Side-chain swaps in a minibinder against shikimate kinase

The starting design was a 74-residue helical minibinder, modelled against shikimate kinase from Bacteroidota. All structures and changes in binding described here were computed, and none was checked by experiment.

Target sequence: MKIFLVGFMGSGKTTLGKRLAAKLDWNFIDLDISIEAHTGQTIPDYFKTHGETLFREMERVVLQTGHYPDNTIIATGGGAPCYFDNMDWMKTQGIVVYISLSPADLAARLDRSEEDRPVLQGYKGDALIGFIAGKLSEREPHYLQANIILSGRALSATKLWKAIDQHK

Starting binder sequence: MSEFEKLKEEFKALIKMIKKGSKLPEVEKAFKEAFAKLKELQKKNPPDNKDLIDVRRDFFKLFNLRVKYKEKNQ

The predicted pose of the binder on its target:
């Protein structure tokens, strides 16, 4: 079985994915790490050097040709489900889970992280909420095609697994 | 000739198209076909198959070459 986690930046895909994989003694793969390993560049550097179009093609290739053993949790980048046939392809390979948060909840998590994230352009508070709402409105129609849609508020690995197991 | 060897020959043919300056639409079409065939091989074989791993590695080299070609010809 393969589980793909989709959702916006700050939704908890990587943290929850790692925790679920540990709980089940499954493999965990972060697609962004796989992309960086194949390109030898960070994702921001690849974007700067080659642009978004070529990055999205690389992302598709890494996603759709990746080495995925049985019993693997895959965390995807926030854009991955939104391009080409990536969402449909993932649904042919396993169960896709959208971890959903409101723009306000995402903004609160991103403000608390204290990490510099250049994509957020220094936005804080209401400006960050508005920026996230705009980006999410473009992406959420793709995320909503997932097999399972879960609120990320107070989501645990146990609750995540319960939803996946009930979906079978 | 194995399906793996056949696909590696298609990669070599595409590399030759790039080196001789073939038109970008022809290169892109051949690339899409190569990618589709790699995905079919991946469906038929376990992910730890040595020949599949080798073909996948060669495909990423081809992808990088095609990226440079596309940038030059846009």
């Amino acid at each position: 079985m393969k589980i793909f986690l989709v959702g916006f930046m700050g939704s908890g895909k990587t943290t929850l994915g790692k925790r679920l994989a540990a709980k089940l003694d499954w493999n965990f793969i972060d697609l962004d790490i796989s992309i960086e390993a194949h390109t030898g560049q960070t994702i921001p550097d690849y974007f700067k050097t080659h642009g978004e179009t070529l990055f999205r093609e690389m992302e598709r290739v890494v996603l759709q040709t990746g080495h995925y053993p049985d019993n693997t949790i895959i965390a995807t980048g926030g854009g991955a489900p939104c391009y080409f046939d990536n969402m449909d392809w993932m649904k042919t390979q396993g169960i896709v889970v959208y971890i959903s948060l409101s723009p306000a909840d995402l903004a609160a998590r991103l403000d608390r992280s204290e990490e510099d994230r250049p994509v957020l352009q220094g936005y804080k508070g209401d400006a960050l909420i508005g920026f996230i709402a705009g980006k999410l409105s473009e992406r959420e129609p793709h995320y909503l095609q997932a097999n399972i849609i879960l609120s990320g508020r107070a989501l645990s690995a146990t609750k995540l697994w319960k939803a996946i197991d009930q979906h079978k | 000739m194995s399906e793996f060897e056949k696909l590696k020959e298609e990669f070599k043919a595409l590399i030759k198209m790039i080196k001789k300056g073939s038109k970008l639409p022809e290169v892109e079409k051949a690339f899409k076909e190569a990618f589709a065939k790699l995905k079919e091989l991946q469906k038929k074989n376990p992910p730890d198959n040595k020949d599949l791993i080798d073909v996948r590695r060669d495909f990423f080299k081809l992808f990088n070459l095609r990226v440079k070609y596309k940038e030059k010809n846009q």

The binder laid its second and third helices across a mostly helical patch of the target. Binder residues F35, F59, F60 and F63 surrounded the target's V61, with F60 also reaching H38, M58 and V62. Binder R66 and K70 formed salt bridges to target E57. At the edges, binder K39, Q42 and R56 met target Q64 and T65, while binder V67 and E71 met target H50 and L54. Each mutant was built on the running best, initially this design, and compared with it.

The first mutant swapped K to E at position 32, and the predicted outcome was a large gain in binding. The lysine, on the second helix, had made no lasting contact, whereas the glutamate formed a salt bridge with target R60. Placing a negative charge by that arginine probably outweighed the loss of a contact between binder V67 and target H50. This mutant became the running best.

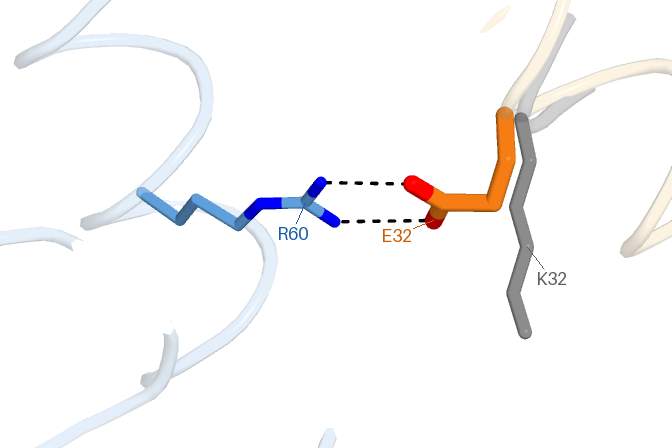
K to E at position 32 beside target R60, with the old side chain in gray, the new one in orange and target residues in blue. In every panel, a dashed line is a polar contact in that particular model; the text goes by what most predictions agree on, which may be fewer bonds.

The mutant pairing K to E at position 39 with Q to V at position 42 was, as modelled, a much weaker binder. Both second-helix positions still touched the target, but the hydrogen bonds from binder 39 to target Q64 and from binder 42 to its backbone disappeared. Those bonds may have mattered more than removing the lysine's charge from near target R60, though the two swaps could not be judged separately.

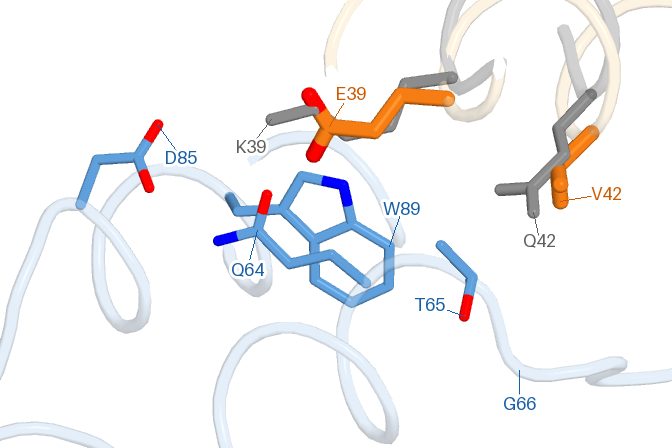
K to E at position 39 and Q to V at position 42, with target Q64, T65, G66, D85 and W89.

Under D to E at position 54, the predicted interface became neither stronger nor weaker. Neither side chain at this third-helix position engaged the target, so a longer acid presumably had little to change. The aspartate was kept.

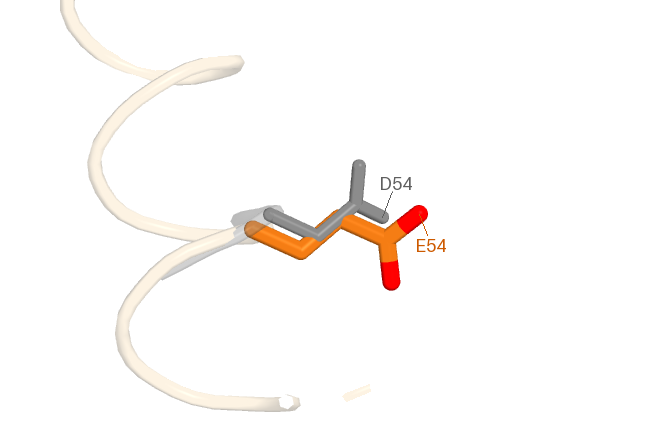
D to E at position 54, with no target residue near enough to draw.

Once F to H at position 63 was introduced, the binder was predicted to hold less tightly. The phenylalanine had rested against target E57, M58 and V61, and the histidine kept only M58 and V61. A smaller, more polar ring seemed a poorer cover for this greasy surface, despite new contacts elsewhere.

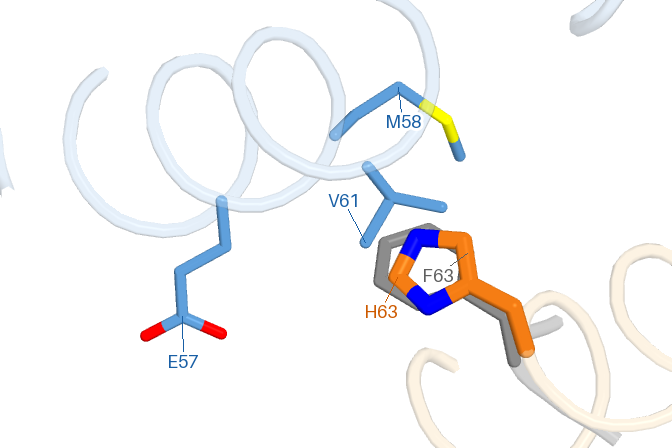
F to H at position 63, with target E57, M58 and V61.

In predicted binding, F to Y at position 35 made the binder far inferior to the running best. The tyrosine still lay against target R60, V61 and T65 but lost Q64, and binder K39 also fitted less closely against Q64. The added hydroxyl found no hydrogen bond to the target and may have been awkward to accommodate.

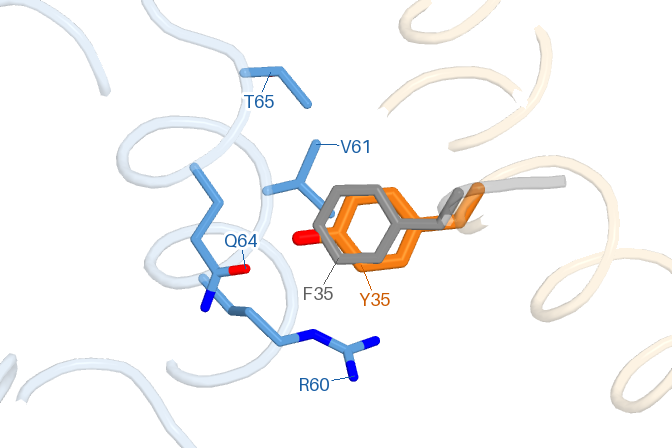
F to Y at position 35, with target R60, V61, Q64 and T65.

The computed outcome of F to H at position 63 together with R to W at position 66 was a large loss of binding. The histidine again left target E57, although this time it hydrogen-bonded to target H38. The tryptophan gave up the arginine's salt bridge to E57 and found no partner. Since the histidine alone had cost less, the swap at 66 probably deepened the loss.

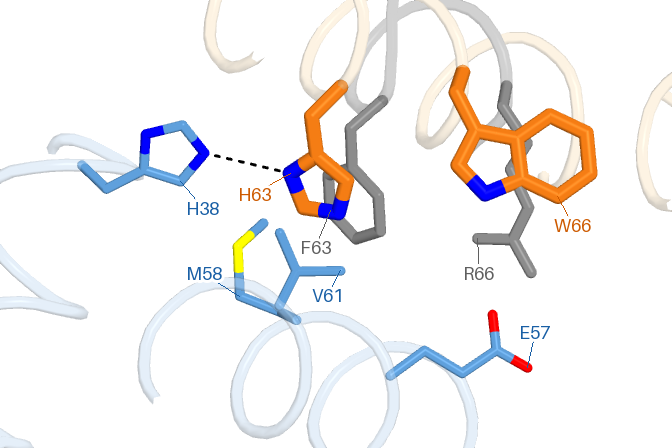
F to H at position 63 and R to W at position 66, with target H38, E57, M58 and V61.

The mutant with W in place of F at position 35 appeared to be a weaker binder in the model. The tryptophan touched the same target residues, R60, V61, Q64 and T65, but its neighbours shifted. Binder K39 lay less snugly on Q64 and formed a salt bridge with target D85, while binder E32 came near the like charge of target E57. The larger ring may have disturbed the surrounding fit.

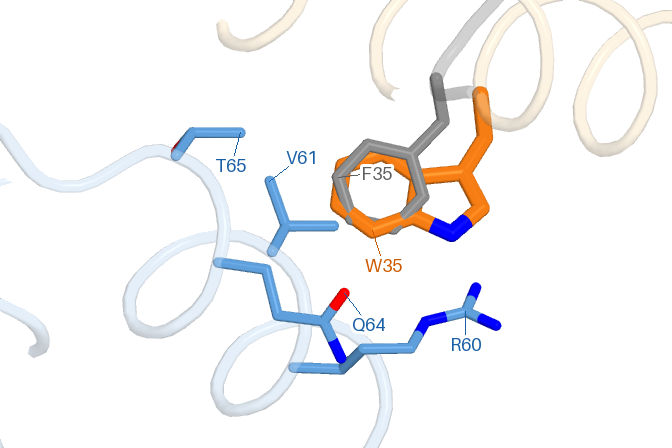
F to W at position 35, with target R60, V61, Q64 and T65.

Under E to D at position 32, the modelled interface became weaker. The aspartate kept the negative charge but lost the salt bridge to target R60. Being one carbon shorter, it apparently could not reach, suggesting that length mattered here as well as charge.

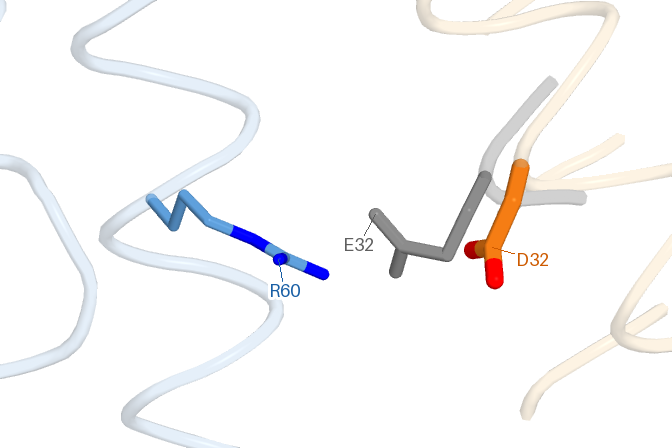
E to D at position 32, with target R60.

With E to R at position 32, the design became a much weaker binder by prediction. The salt bridge to target R60 vanished, the arginine found nothing in its place, and binder F35 lost touch with target Q64. A positive charge facing R60 would explain why this cost more than the aspartate had.

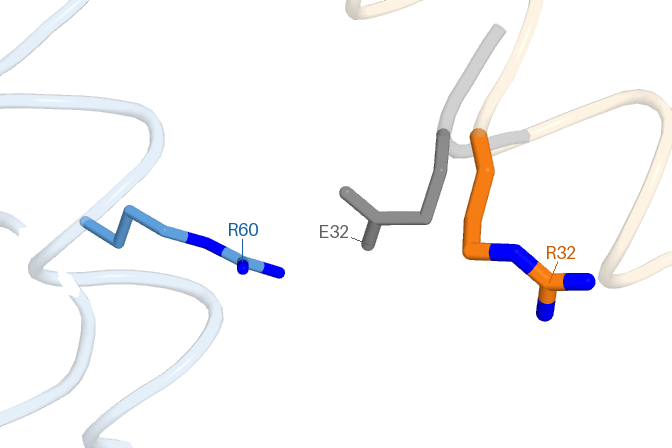
E to R at position 32, with target R60.

For binding, E to K at position 32 combined with F to I at position 60 was predicted to leave the binder far behind the running best. The lysine gave up the bridge to target R60. On the third helix, the isoleucine retained target H38 but lost the phenylalanine's contacts with V61 and V62. Undoing the first swap could account for a large loss by itself, so the isoleucine's share was unclear.

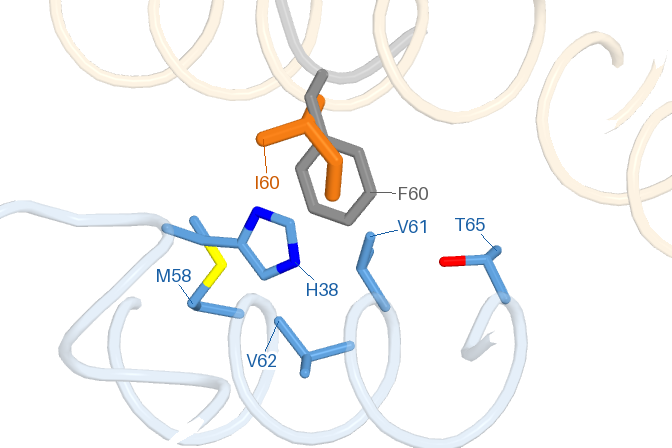
F to I at position 60, with target H38, M58, V61, V62 and T65.

The predicted result of E to G at position 71 was a loss of binding. Near the end of the third helix, the glutamate had hydrogen-bonded to target H50 and leaned on both H50 and L54. Glycine, with no side chain, did neither, and it may also have loosened the helix.

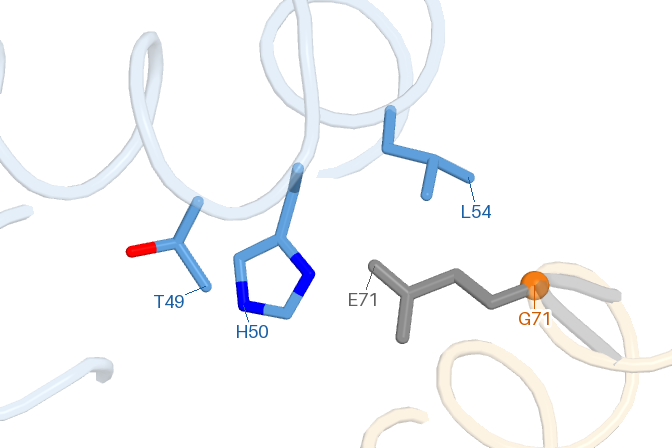
E to G at position 71, with target T49, H50 and L54.

Modelled with the target, the mutant carrying R to N at position 66 seemed to bind more weakly. The short, neutral asparagine could not replace the arginine's salt bridge to target E57. Together with the earlier tryptophan, this suggested that the bridge was useful even though binder K70 served the same glutamate.

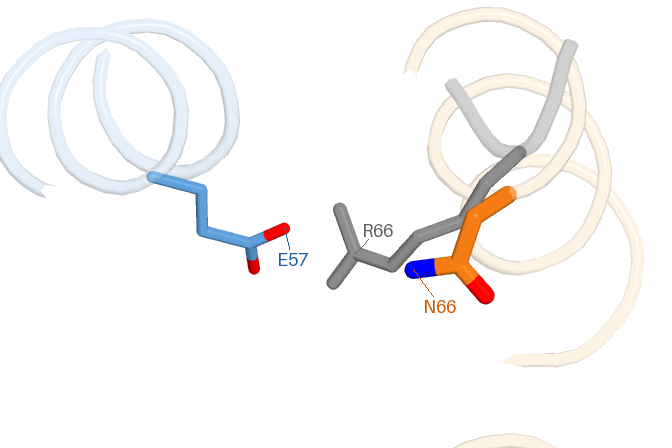
R to N at position 66, with target E57.

Under F to D at position 35, the interface was predicted to become far weaker. The phenylalanine had covered target R60, V61, Q64 and T65, but the mutant could not be placed reliably, so its contacts were unknown. A small charged group would plausibly be a poor substitute for a ring lying over V61.

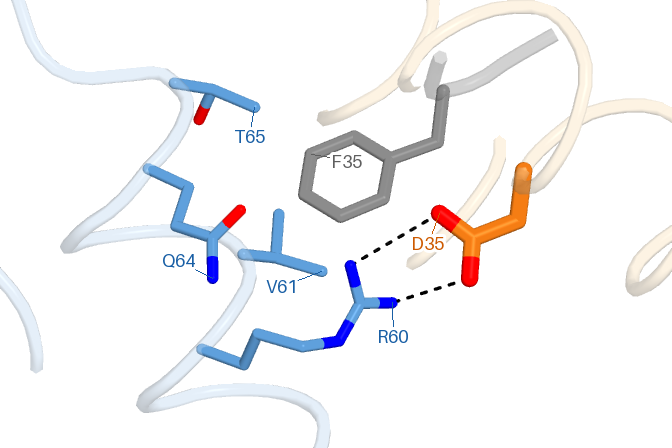
F to D at position 35, with target R60, V61, Q64 and T65.

Once E to L at position 32 and F to M at position 60 were introduced, computed binding fell sharply. The leucine only grazed target R60 and had no charge to pair with it. The methionine held target H38 and V61 but lost V62. Either change could have contributed, and position 60 was never altered alone.

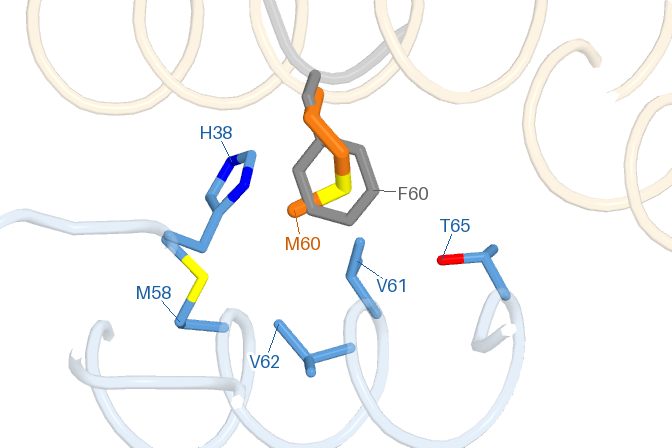
F to M at position 60, with target H38, M58, V61, V62 and T65.

In terms of predicted binding, F to Y at position 63 with E to V at position 71 put the binder below the running best. The tyrosine kept target M58 and V61 and hydrogen-bonded to the backbone of M58, but lost E57. The valine made no hydrogen bond to target H50 and only brushed H50 and L54. That echoed the glycine at 71, so the tyrosine's own effect remained open.

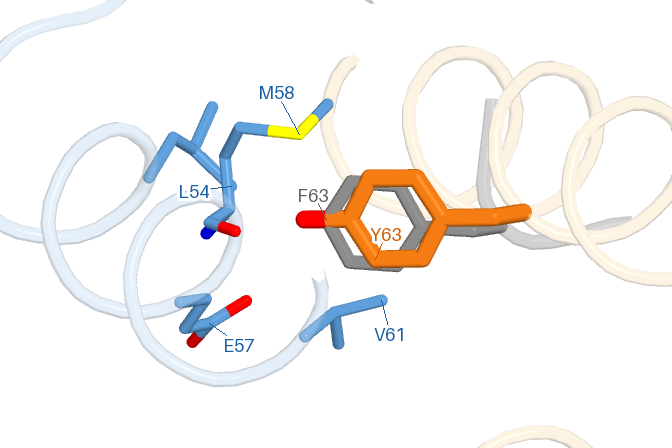
F to Y at position 63, with target L54, E57, M58 and V61.

The modelled outcome of V to Y at position 67 was a large loss of binding. Both side chains sat against target L54 from the third helix, and no contact was lost, so the contacts did not explain the result. The bulky ring may simply have been too large for the space.

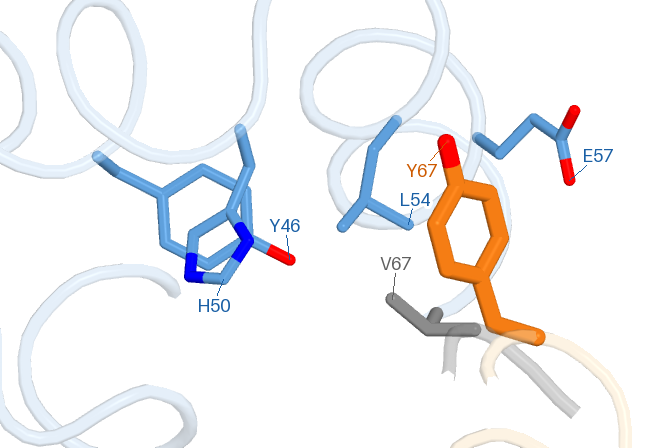
V to Y at position 67, with target Y46, H50, L54 and E57.

The mutant combining K to A at position 29 with R to E at position 56 was predicted to be a stronger binder. Position 29, on the second helix, engaged the target neither before nor after. At 56, the arginine had touched target T65 and hydrogen-bonded to its backbone and to H38, whereas the glutamate bonded to H67 in a target loop. Binder Q42 also moved its hydrogen bond from the backbone of target Q64 to that of T65. This rearranged edge may have fitted better, but neither swap was tested alone. Both were kept.

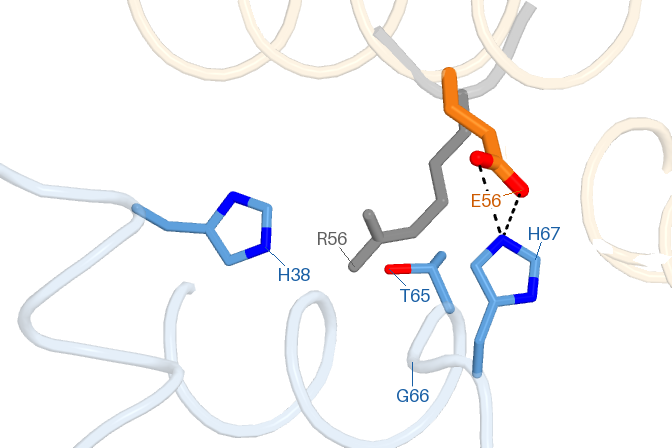
R to E at position 56, with target H38, T65, G66 and H67.

That mutant was the best design overall, carrying K to A at position 29, K to E at position 32 and R to E at position 56. It was predicted to bind far better than the starting design, with a confidently modelled interface.

Final binder sequence: MSEFEKLKEEFKALIKMIKKGSKLPEVEAAFEEAFAKLKELQKKNPPDNKDLIDVERDFFKLFNLRVKYKEKNQ

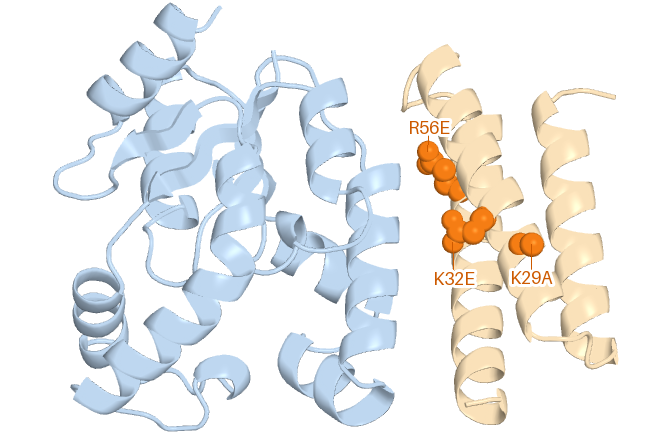
The whole final complex, with the target in pale blue, the binder in pale orange and side chains that differ from the start as orange spheres.

For this target, the predictions favored a hydrophobic centre around its V61, bordered by matched charges. In the binder, phenylalanine at 35 outdid tyrosine, tryptophan and aspartate, and phenylalanine at 63 outdid histidine. F59 and F60 completed the centre, although 59 was never varied and 60 only alongside another swap. Target R60 called for a glutamate at binder 32, where a shorter acid or a positive charge fared worse. Target E57 was met by the positive R66 and K70, and the models favored keeping the arginine.

At the edges, the predictions favored the small V67 against target L54, E71 bonded to target H50, and the hydrogen-bonding pair K39 and Q42 by target Q64 and T65. Binder E56 facing target H67 was favored in company with A29. The changes to avoid were extra bulk at binder 35 or 67, polar groups replacing the central phenylalanines, and side chains too short or wrongly charged to pair with their target partners.